# Side-chain replacements in a minibinder against a T5 Orf172 domain protein

The target is a bacteriophage T5 Orf172 DNA-binding domain-containing protein from Alphaproteobacteria, possibly a single domain of it.

Target sequence: MEAGERETIPVKKWAIIEPLEGDVFIRNGLLALIAEKSEMTARGGSRDHRLRVIFSNGMESDPLMSSFRKSLNDDKTVRLVQKLGFGPLDPDWETDRLDLSGTIYVARSRSEDPAIKAQRMILHKIGVTGQDVGRRISDARNDPTFLLAPVDIVATYDLKNLSRRKVENLLHRFFEQARPAELFVTDRFGKKVYPREWFYVLPEHVGQAAKLIENGTLHKYWYNLAKQAIEKK

Starting binder sequence: MSESEEERAKRLRHLLRIVLLLIRMLRRAKAEGASEEEKEELREGARFTMAKAEEISAGDPDVKAVRAKVDRYVEQ

In silico complex, binder last:
Amino acid sequence: MEAGERETIPVKKWAIIEPLEGDVFIRNGLLALIAEKSEMTARGGSRDHRLRVIFSNGMESDPLMSSFRKSLNDDKTVRLVQKLGFGPLDPDWETDRLDLSGTIYVARSRSEDPAIKAQRMILHKIGVTGQDVGRRISDARNDPTFLLAPVDIVATYDLKNLSRRKVENLLHRFFEQARPAELFVTDRFGKKVYPREWFYVLPEHVGQAAKLIENGTLHKYWYNLAKQAIEKK
Amino acid sequence: MSESEEERAKRLRHLLRIVLLLIRMLRRAKAEGASEEEKEELREGARFTMAKAEEISAGDPDVKAVRAKVDRYVEQ
């Protein structure tokens, strides 16, 4: 259970957050309200969103979402303000609004690291994405969360009317005892990175847990790592 | 940076758990008629991980017990 800030948070921590209608940012001493968000085709044919941003000084702008997100990343003074009257910037609350559908995917590493290769048949990543799974893994060899190696997708499960972030958090907590005691990769700068989304679970167990989440009964079960089985409490 | 005795003990238990999981998976693969390539991959993983555990503490009773299981189920 994560203790969250309810008033404002620095955007550096949330630089990957997609702006939503109703979000309020502090930038250059002004409040900036995301009043509208609409999908559009950007110059050059790529898909994007048009935002209507209203500032506390009464000015408005209509930037592309991609440009707005870049400006948030570039400005270290930007902060995200909790929405008035609709709840805080609680990560769980934000996730529920953003992630109404998606795909649970189970990935198996194709790493040539001997320690990872030795256990690849029993060690899997549990992830959840709202985008195409192939797109999500396309750059895995450059992404520490995929152990800096290509992956095979060995199972997927579709979510229906469930928050992606809540489902991912529930699965990770349910399988906590199956988390490796020591799993890291060394990035190209020599820095060790310790990914937190890999577990000693089999694809079928992830599917079983997903079904228990959907029918609301996951809390009645636990994962017995020694037996590699989901068991009733 | 030297590893604490507690951290070393946790790592040893973790490695032995990996070996036992690989042995269970190998026995399942044999029963289900998995390919020779898949079974050999599981054998190699068990051998590598068992060796790592033995590097930490070959004399540990749990290490010896798990080695016996490798000899029985992996090496035949």

All structures and binding outcomes described here are computational predictions, and none has been measured experimentally.

## The middle of helix 1 and the Met121 loop

In the first step, Ile18→Tyr renders the binder much less potent, by prediction, than the starting design, which serves as the initial template. Ile18, in the binder's helix 1, rests against target Gln119 and Tyr200. Tyrosine keeps these contacts and adds a hydrogen bond to the backbone of target Ala181, but binder His14, one turn away, loses its packing against target Pro180 and Tyr200. The larger ring may disturb its neighbor at a cost that the new bond does not repay. Isoleucine is retained.

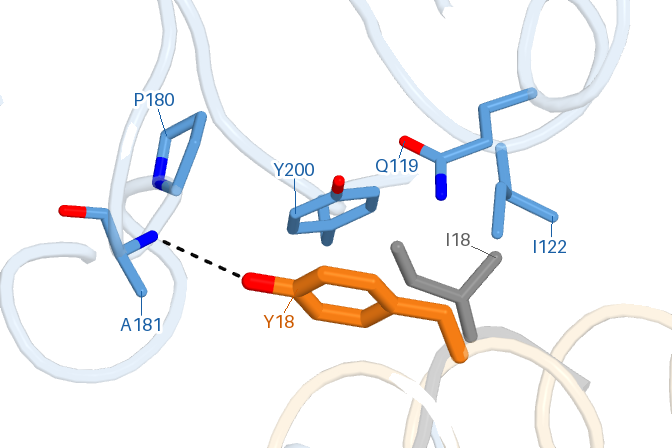
Ile18→Tyr near target Gln119, Ile122, Pro180, Ala181 and Tyr200, with the old side chain in gray, the new one in orange and target residues in blue. Here and below, any dashes link polar atoms that lie close in one sampled model; some don't hold up in repeat predictions, and the text doesn't count them.

The Leu42→Phe variant is set against the template, and its predicted binding is far inferior. Position 42 lies in the binder's helix 2, and both leucine and phenylalanine touch Met121 in a target loop. The contacts do not explain the drop, although a rigid ring may fit less well there. The template is unchanged.

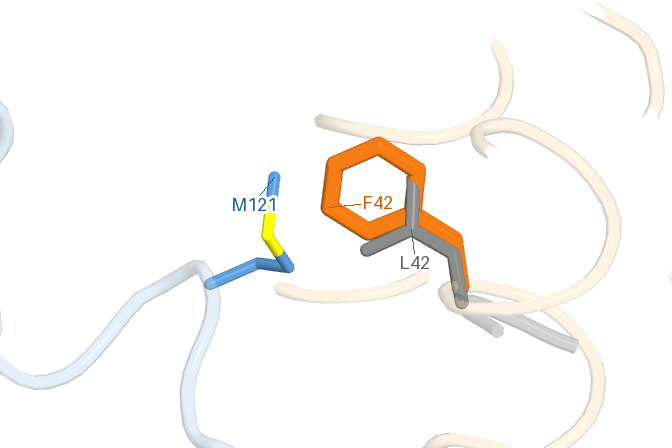
Leu42→Phe beside target Met121.

Taken on its own, Ile18→Asn appears to disfavor binding in the model. Asparagine forms hydrogen bonds with target Gln119 and Tyr200 and touches Ile122, while binder Arg24 gains a bond to the backbone of target Lys227. However, binder His14 again loses its packing against Pro180 and Tyr200, and binder Leu21 also parts from Tyr200. Since a small amide and a large ring both unsettle the neighbors, the shape and nonpolar surface of isoleucine probably matter more than added hydrogen bonds. Ile18 stays.

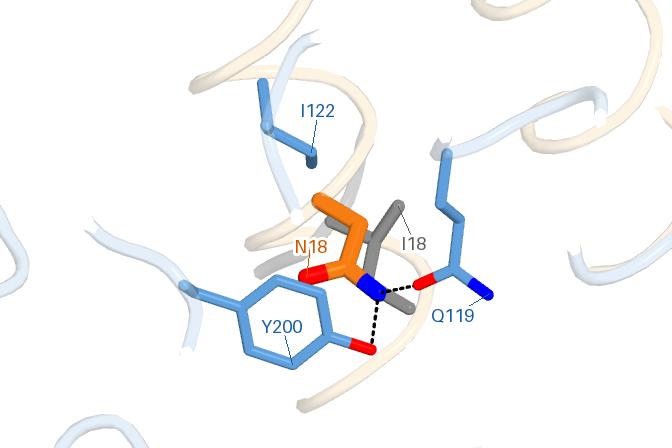
Ile18→Asn with target Gln119, Ile122 and Tyr200.

For Glu38→Leu in helix 2, predicted binding worsens. Leucine lies against target Met121 as glutamate does, and new contacts appear elsewhere: binder Met25 reaches Met121, and binder Arg11 forms a salt bridge with target Glu182. These gains leave the result unexplained, but a more hydrophobic residue beside a methionine is evidently no guarantee of improvement. The replacement is discarded.

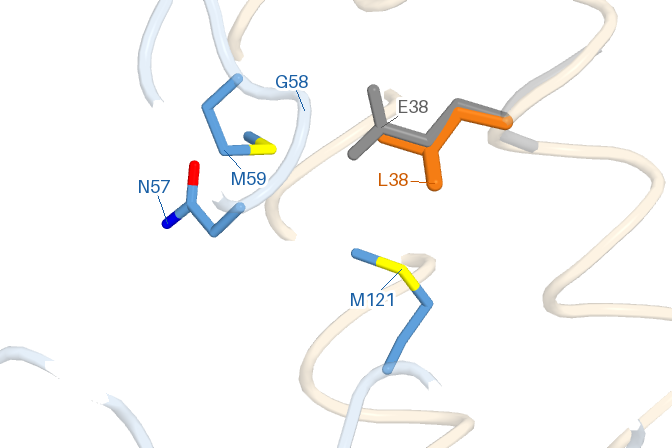
Glu38→Leu with target Asn57, Gly58, Met59 and Met121, the old binder superimposed on the new pose.

## The Ala226–Gln228 segment and the Pro114 helix

Arg24→Gln renders the binder more potent in the prediction. In helix 1, Arg24 donates a hydrogen bond to the backbone of target Ala226 and leans on Lys227 and Gln228. Glutamine preserves the backbone bond and the Lys227 contact, and now forms a hydrogen bond with Gln228. An amide can both donate and accept such bonds, and it also removes a positive charge from beside the target's lysine, so either property may contribute. This variant becomes the template.

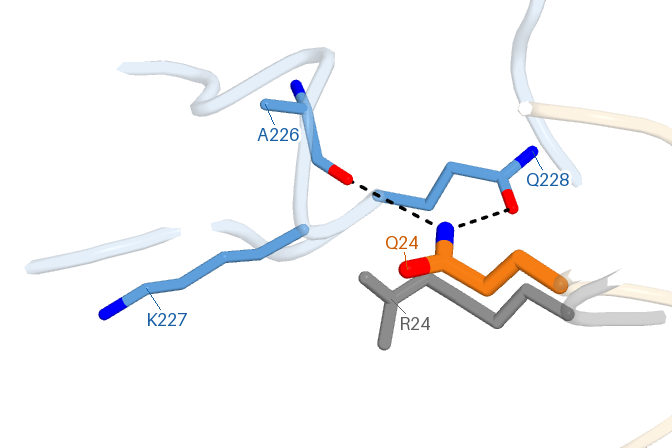
Arg24→Gln alongside target Ala226, Lys227 and Gln228.

When the Phe48→Tyr variant is set against the new template, its computed binding is about the same. Either ring, projecting from helix 2, covers Pro114, Ala115 and Ala118 on a target helix, and binder Glu38 picks up contact with target Met121 in the variant. The added hydroxyl makes no hydrogen bond to the target, which suggests that the shared aromatic face is what suits these small nonpolar residues. Phenylalanine remains in the template.

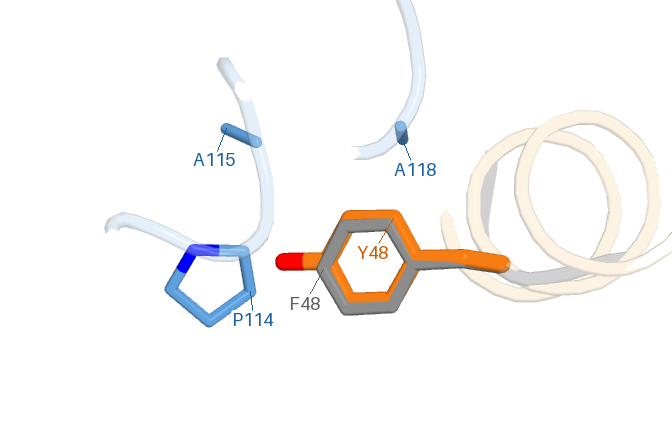
Phe48→Tyr over target Pro114, Ala115 and Ala118.

## Helix 1 between Ile122 and Glu204

Taken on its own, Leu21→Asn appears to disfavor predicted binding strongly. Binder Leu21 nestles among target Ile122, Tyr200, Leu225 and Gln228, a largely hydrophobic group. Asparagine touches only Gln228, and binder Gln24 loses its bond to the Ala226 backbone. New contacts from binder Ile18 to target Ile122 and from binder Glu38 to target Met121 do not compensate. The likely cost is the loss of nonpolar packing at the center of the site, and leucine is kept.

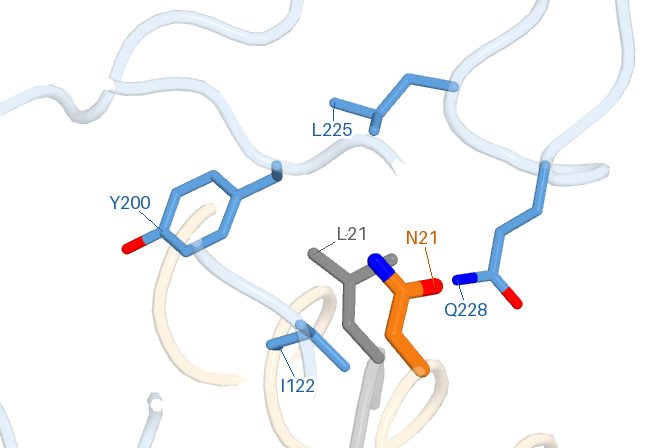
Leu21→Asn among target Ile122, Tyr200, Leu225 and Gln228.

With Leu21→Glu, modelled binding worsens sharply. The complex can no longer be predicted with confidence, so the glutamate's contacts are unknown. In the template's arrangement, a carboxylate would have to shed water to sit among Ile122, Tyr200 and Leu225, a plausible reason for the result. The template stands.

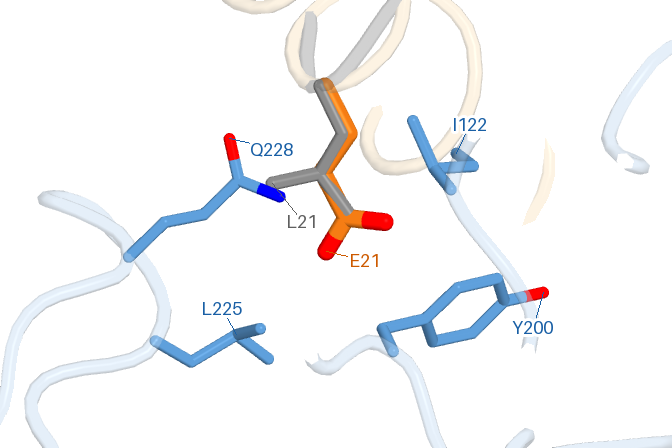
Leu21→Glu, with the variant overlaid on the earlier design's pose, near target Ile122, Tyr200, Leu225 and Gln228.

Arg28→Met is predicted to render the binder far less potent. Arg28, further along helix 1, forms a salt bridge with target Glu204, whereas methionine only grazes Leu202 and Gln228. Binder Gln24 also shifts its backbone hydrogen bond from target Ala226 to Lys227. The position seems to need a long side chain with a charged, hydrogen-bonding tip, which methionine lacks. Arginine is retained.

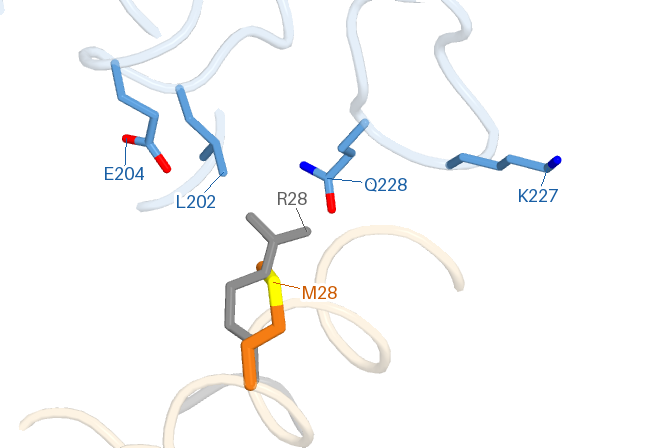
Arg28→Met with target Leu202, Glu204, Lys227 and Gln228.

## Helix 2 opposite Ala118

The Gly45→Leu variant, set against the template, shows far inferior predicted binding. Gly45 in helix 2 makes only slight contact with target Ala118, and the leucine variant yields no reliable bound arrangement. The sparse contact might look like a gap to fill, but glycine more probably lets the binder's helix approach the target closely, leaving too little room for leucine. The replacement is dropped.

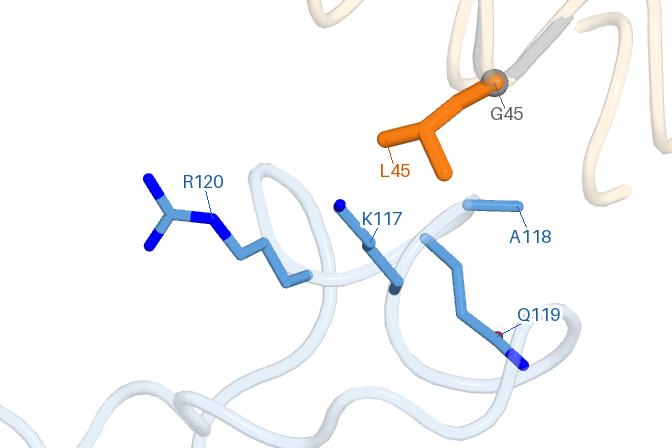
Gly45→Leu, with the variant overlaid on the earlier design's pose, near target Lys117, Ala118, Gln119 and Arg120.

## Helix 1 around Tyr200

Taken on its own, Ile18→Phe appears to disfavor binding, and the model places the binder differently. Instead of meeting target Gln119 and Tyr200, the new ring contacts Val24, Leu31, Leu33, Ile54, Phe55 and Ser56 elsewhere on the target. These contacts belong to another pose and do not indicate a better fit at the original site. Together with the tyrosine and asparagine results, this suggests that the site prefers a compact, branched aliphatic residue. Ile18 is kept.

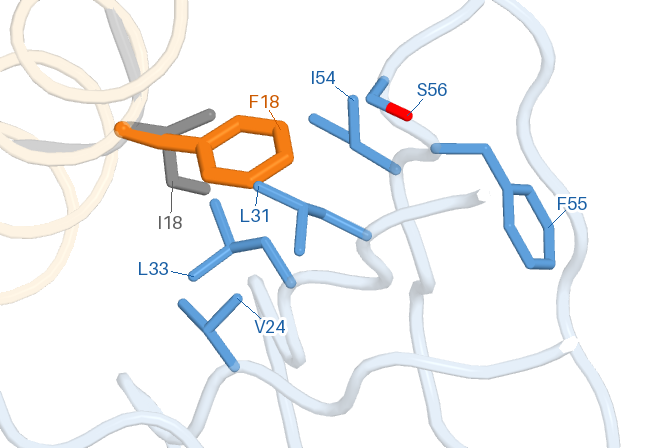
Ile18→Phe with target Val24, Leu31, Leu33, Ile54, Phe55 and Ser56, the old binder superimposed on the new pose.

For Leu21→Ser, computed binding worsens greatly. Serine forms hydrogen bonds with target Gln228 and the Leu225 backbone, but gives up leucine's packing against Ile122, Tyr200 and Leu225. Neighboring binder residues rearrange: His14 moves from target Ala181 toward Ala178 and Arg179, Ile18 leaves Gln119, Met25 reaches Gln228, and Gln24 loses its bond to Ala226. As with asparagine and glutamate, a polar group seems unable to stand in for leucine's hydrophobic bulk. The template is unchanged.

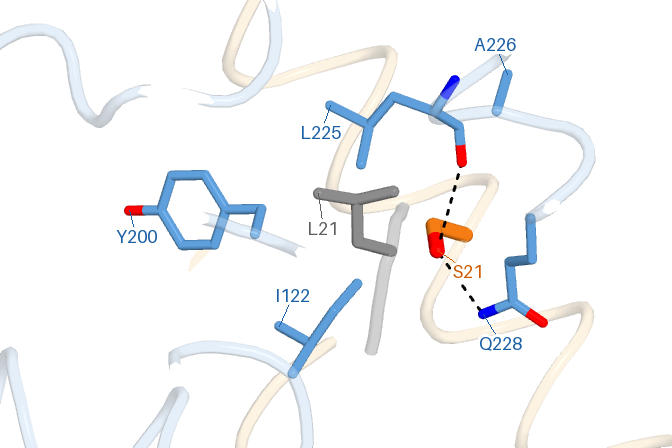
Leu21→Ser with target Ile122, Tyr200, Leu225, Ala226 and Gln228.

## The Arg120–Ile122 loop

Glu41→Asp renders the binder much less potent in the model. From helix 2, Glu41 lies along target Arg120 and Met121 and forms a salt bridge with Arg120. Aspartate has the same charge but is one methylene shorter, and it merely brushes Arg120. Binder Gln24 also loses its bond to target Ala226, and binder Met25 its contact with target Ile122. Reach therefore appears to matter here, since the charge alone does not preserve the pairing. Glutamate stays.

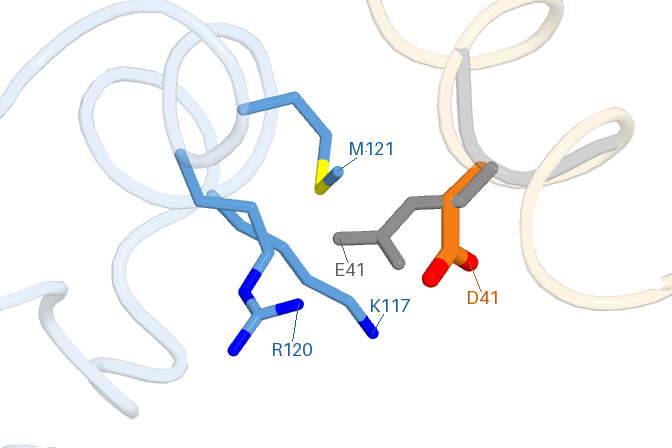
Glu41→Asp near target Lys117, Arg120 and Met121.

Set against the template, the Leu22→Phe variant has far inferior predicted binding. Leu22 in helix 1 touches target Ile122, but with phenylalanine the model cannot place the binder confidently. No new contacts can be assessed, though the ring may be too bulky for the space beside Ile122. Leucine is retained.

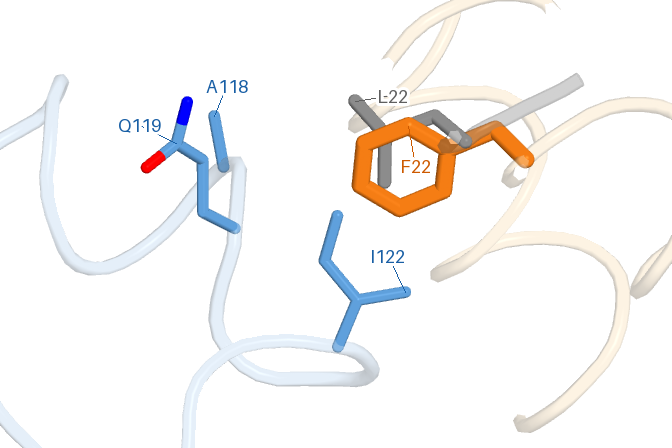
Leu22→Phe near target Ala118, Gln119 and Ile122.

## Helix 1 beside Leu225

Taken on its own, Arg17→Leu appears to favor predicted binding. Binder Arg17 lies against target Leu225 without forming a salt bridge, and leucine touches that residue only lightly. Elsewhere, binder His14 regains the hydrogen bond to target Tyr200 seen in the starting design, and binder Glu38 contacts target Met121. Direct packing does not account for the gain, which may instead come from removing an unpaired charge beside a hydrophobic residue or from a small adjustment of helix 1. The replacement is carried forward.

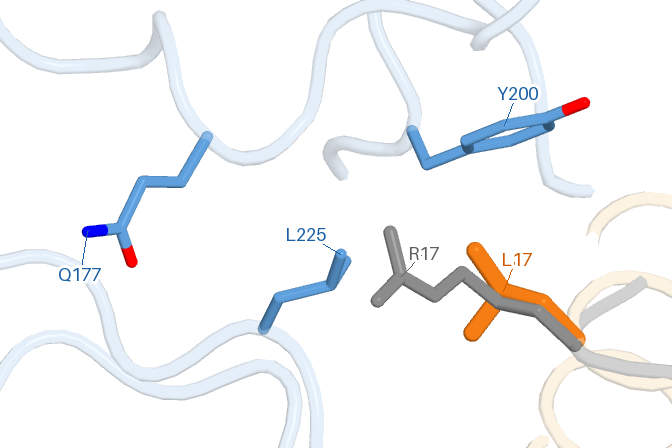
Arg17→Leu with target Gln177, Tyr200 and Leu225.

## The resulting interface

The best design combines Arg24→Gln and Arg17→Leu. Its predicted binding is far better than that of the starting design, and its interface is modelled with confidence.

Final binder sequence: MSESEEERAKRLRHLLLIVLLLIQMLRRAKAEGASEEEKEELREGARFTMAKAEEISAGDPDVKAVRAKVDRYVEQ

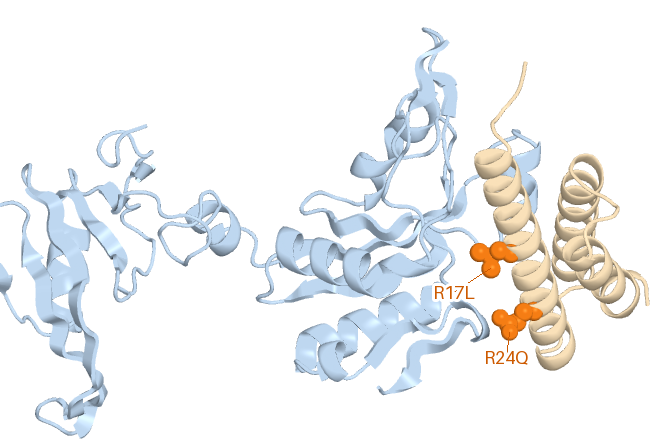
The whole final complex, with the target in pale blue, the binder in pale orange and the side chains that differ from the start as orange spheres.

The predictions favor an aliphatic center on the binder's helix 1: Ile18 against target Gln119 and Tyr200, Leu21 among Ile122, Tyr200, Leu225 and Gln228, and Leu22 against Ile122. Binder His14, which bonds to target Tyr200, and Met25, which touches Ile122 and Leu202, flank this center, although neither is varied. Further along, the predictions favor a neutral amide at position 24, bonding to target Ala226 and Gln228, and arginine at 28. In the final model that arginine bonds to the Lys227 backbone instead of Glu204, so its preferred partner is uncertain. At position 17, leucine is preferred to arginine.

On helix 2, the favored residues are Glu38 and Leu42 beside target Met121, a glutamate at 41 long enough to reach Arg120, glycine at 45 opposite Ala118, and either phenylalanine or tyrosine at 48 over Pro114 and Ala118. The predictions argue against aromatic rings at binder positions 18, 22 and 42, leucine at 38 or 45, a shorter acid at 41 and methionine at 28. They also disfavor polar replacements at 18 and 21, even those that add hydrogen bonds.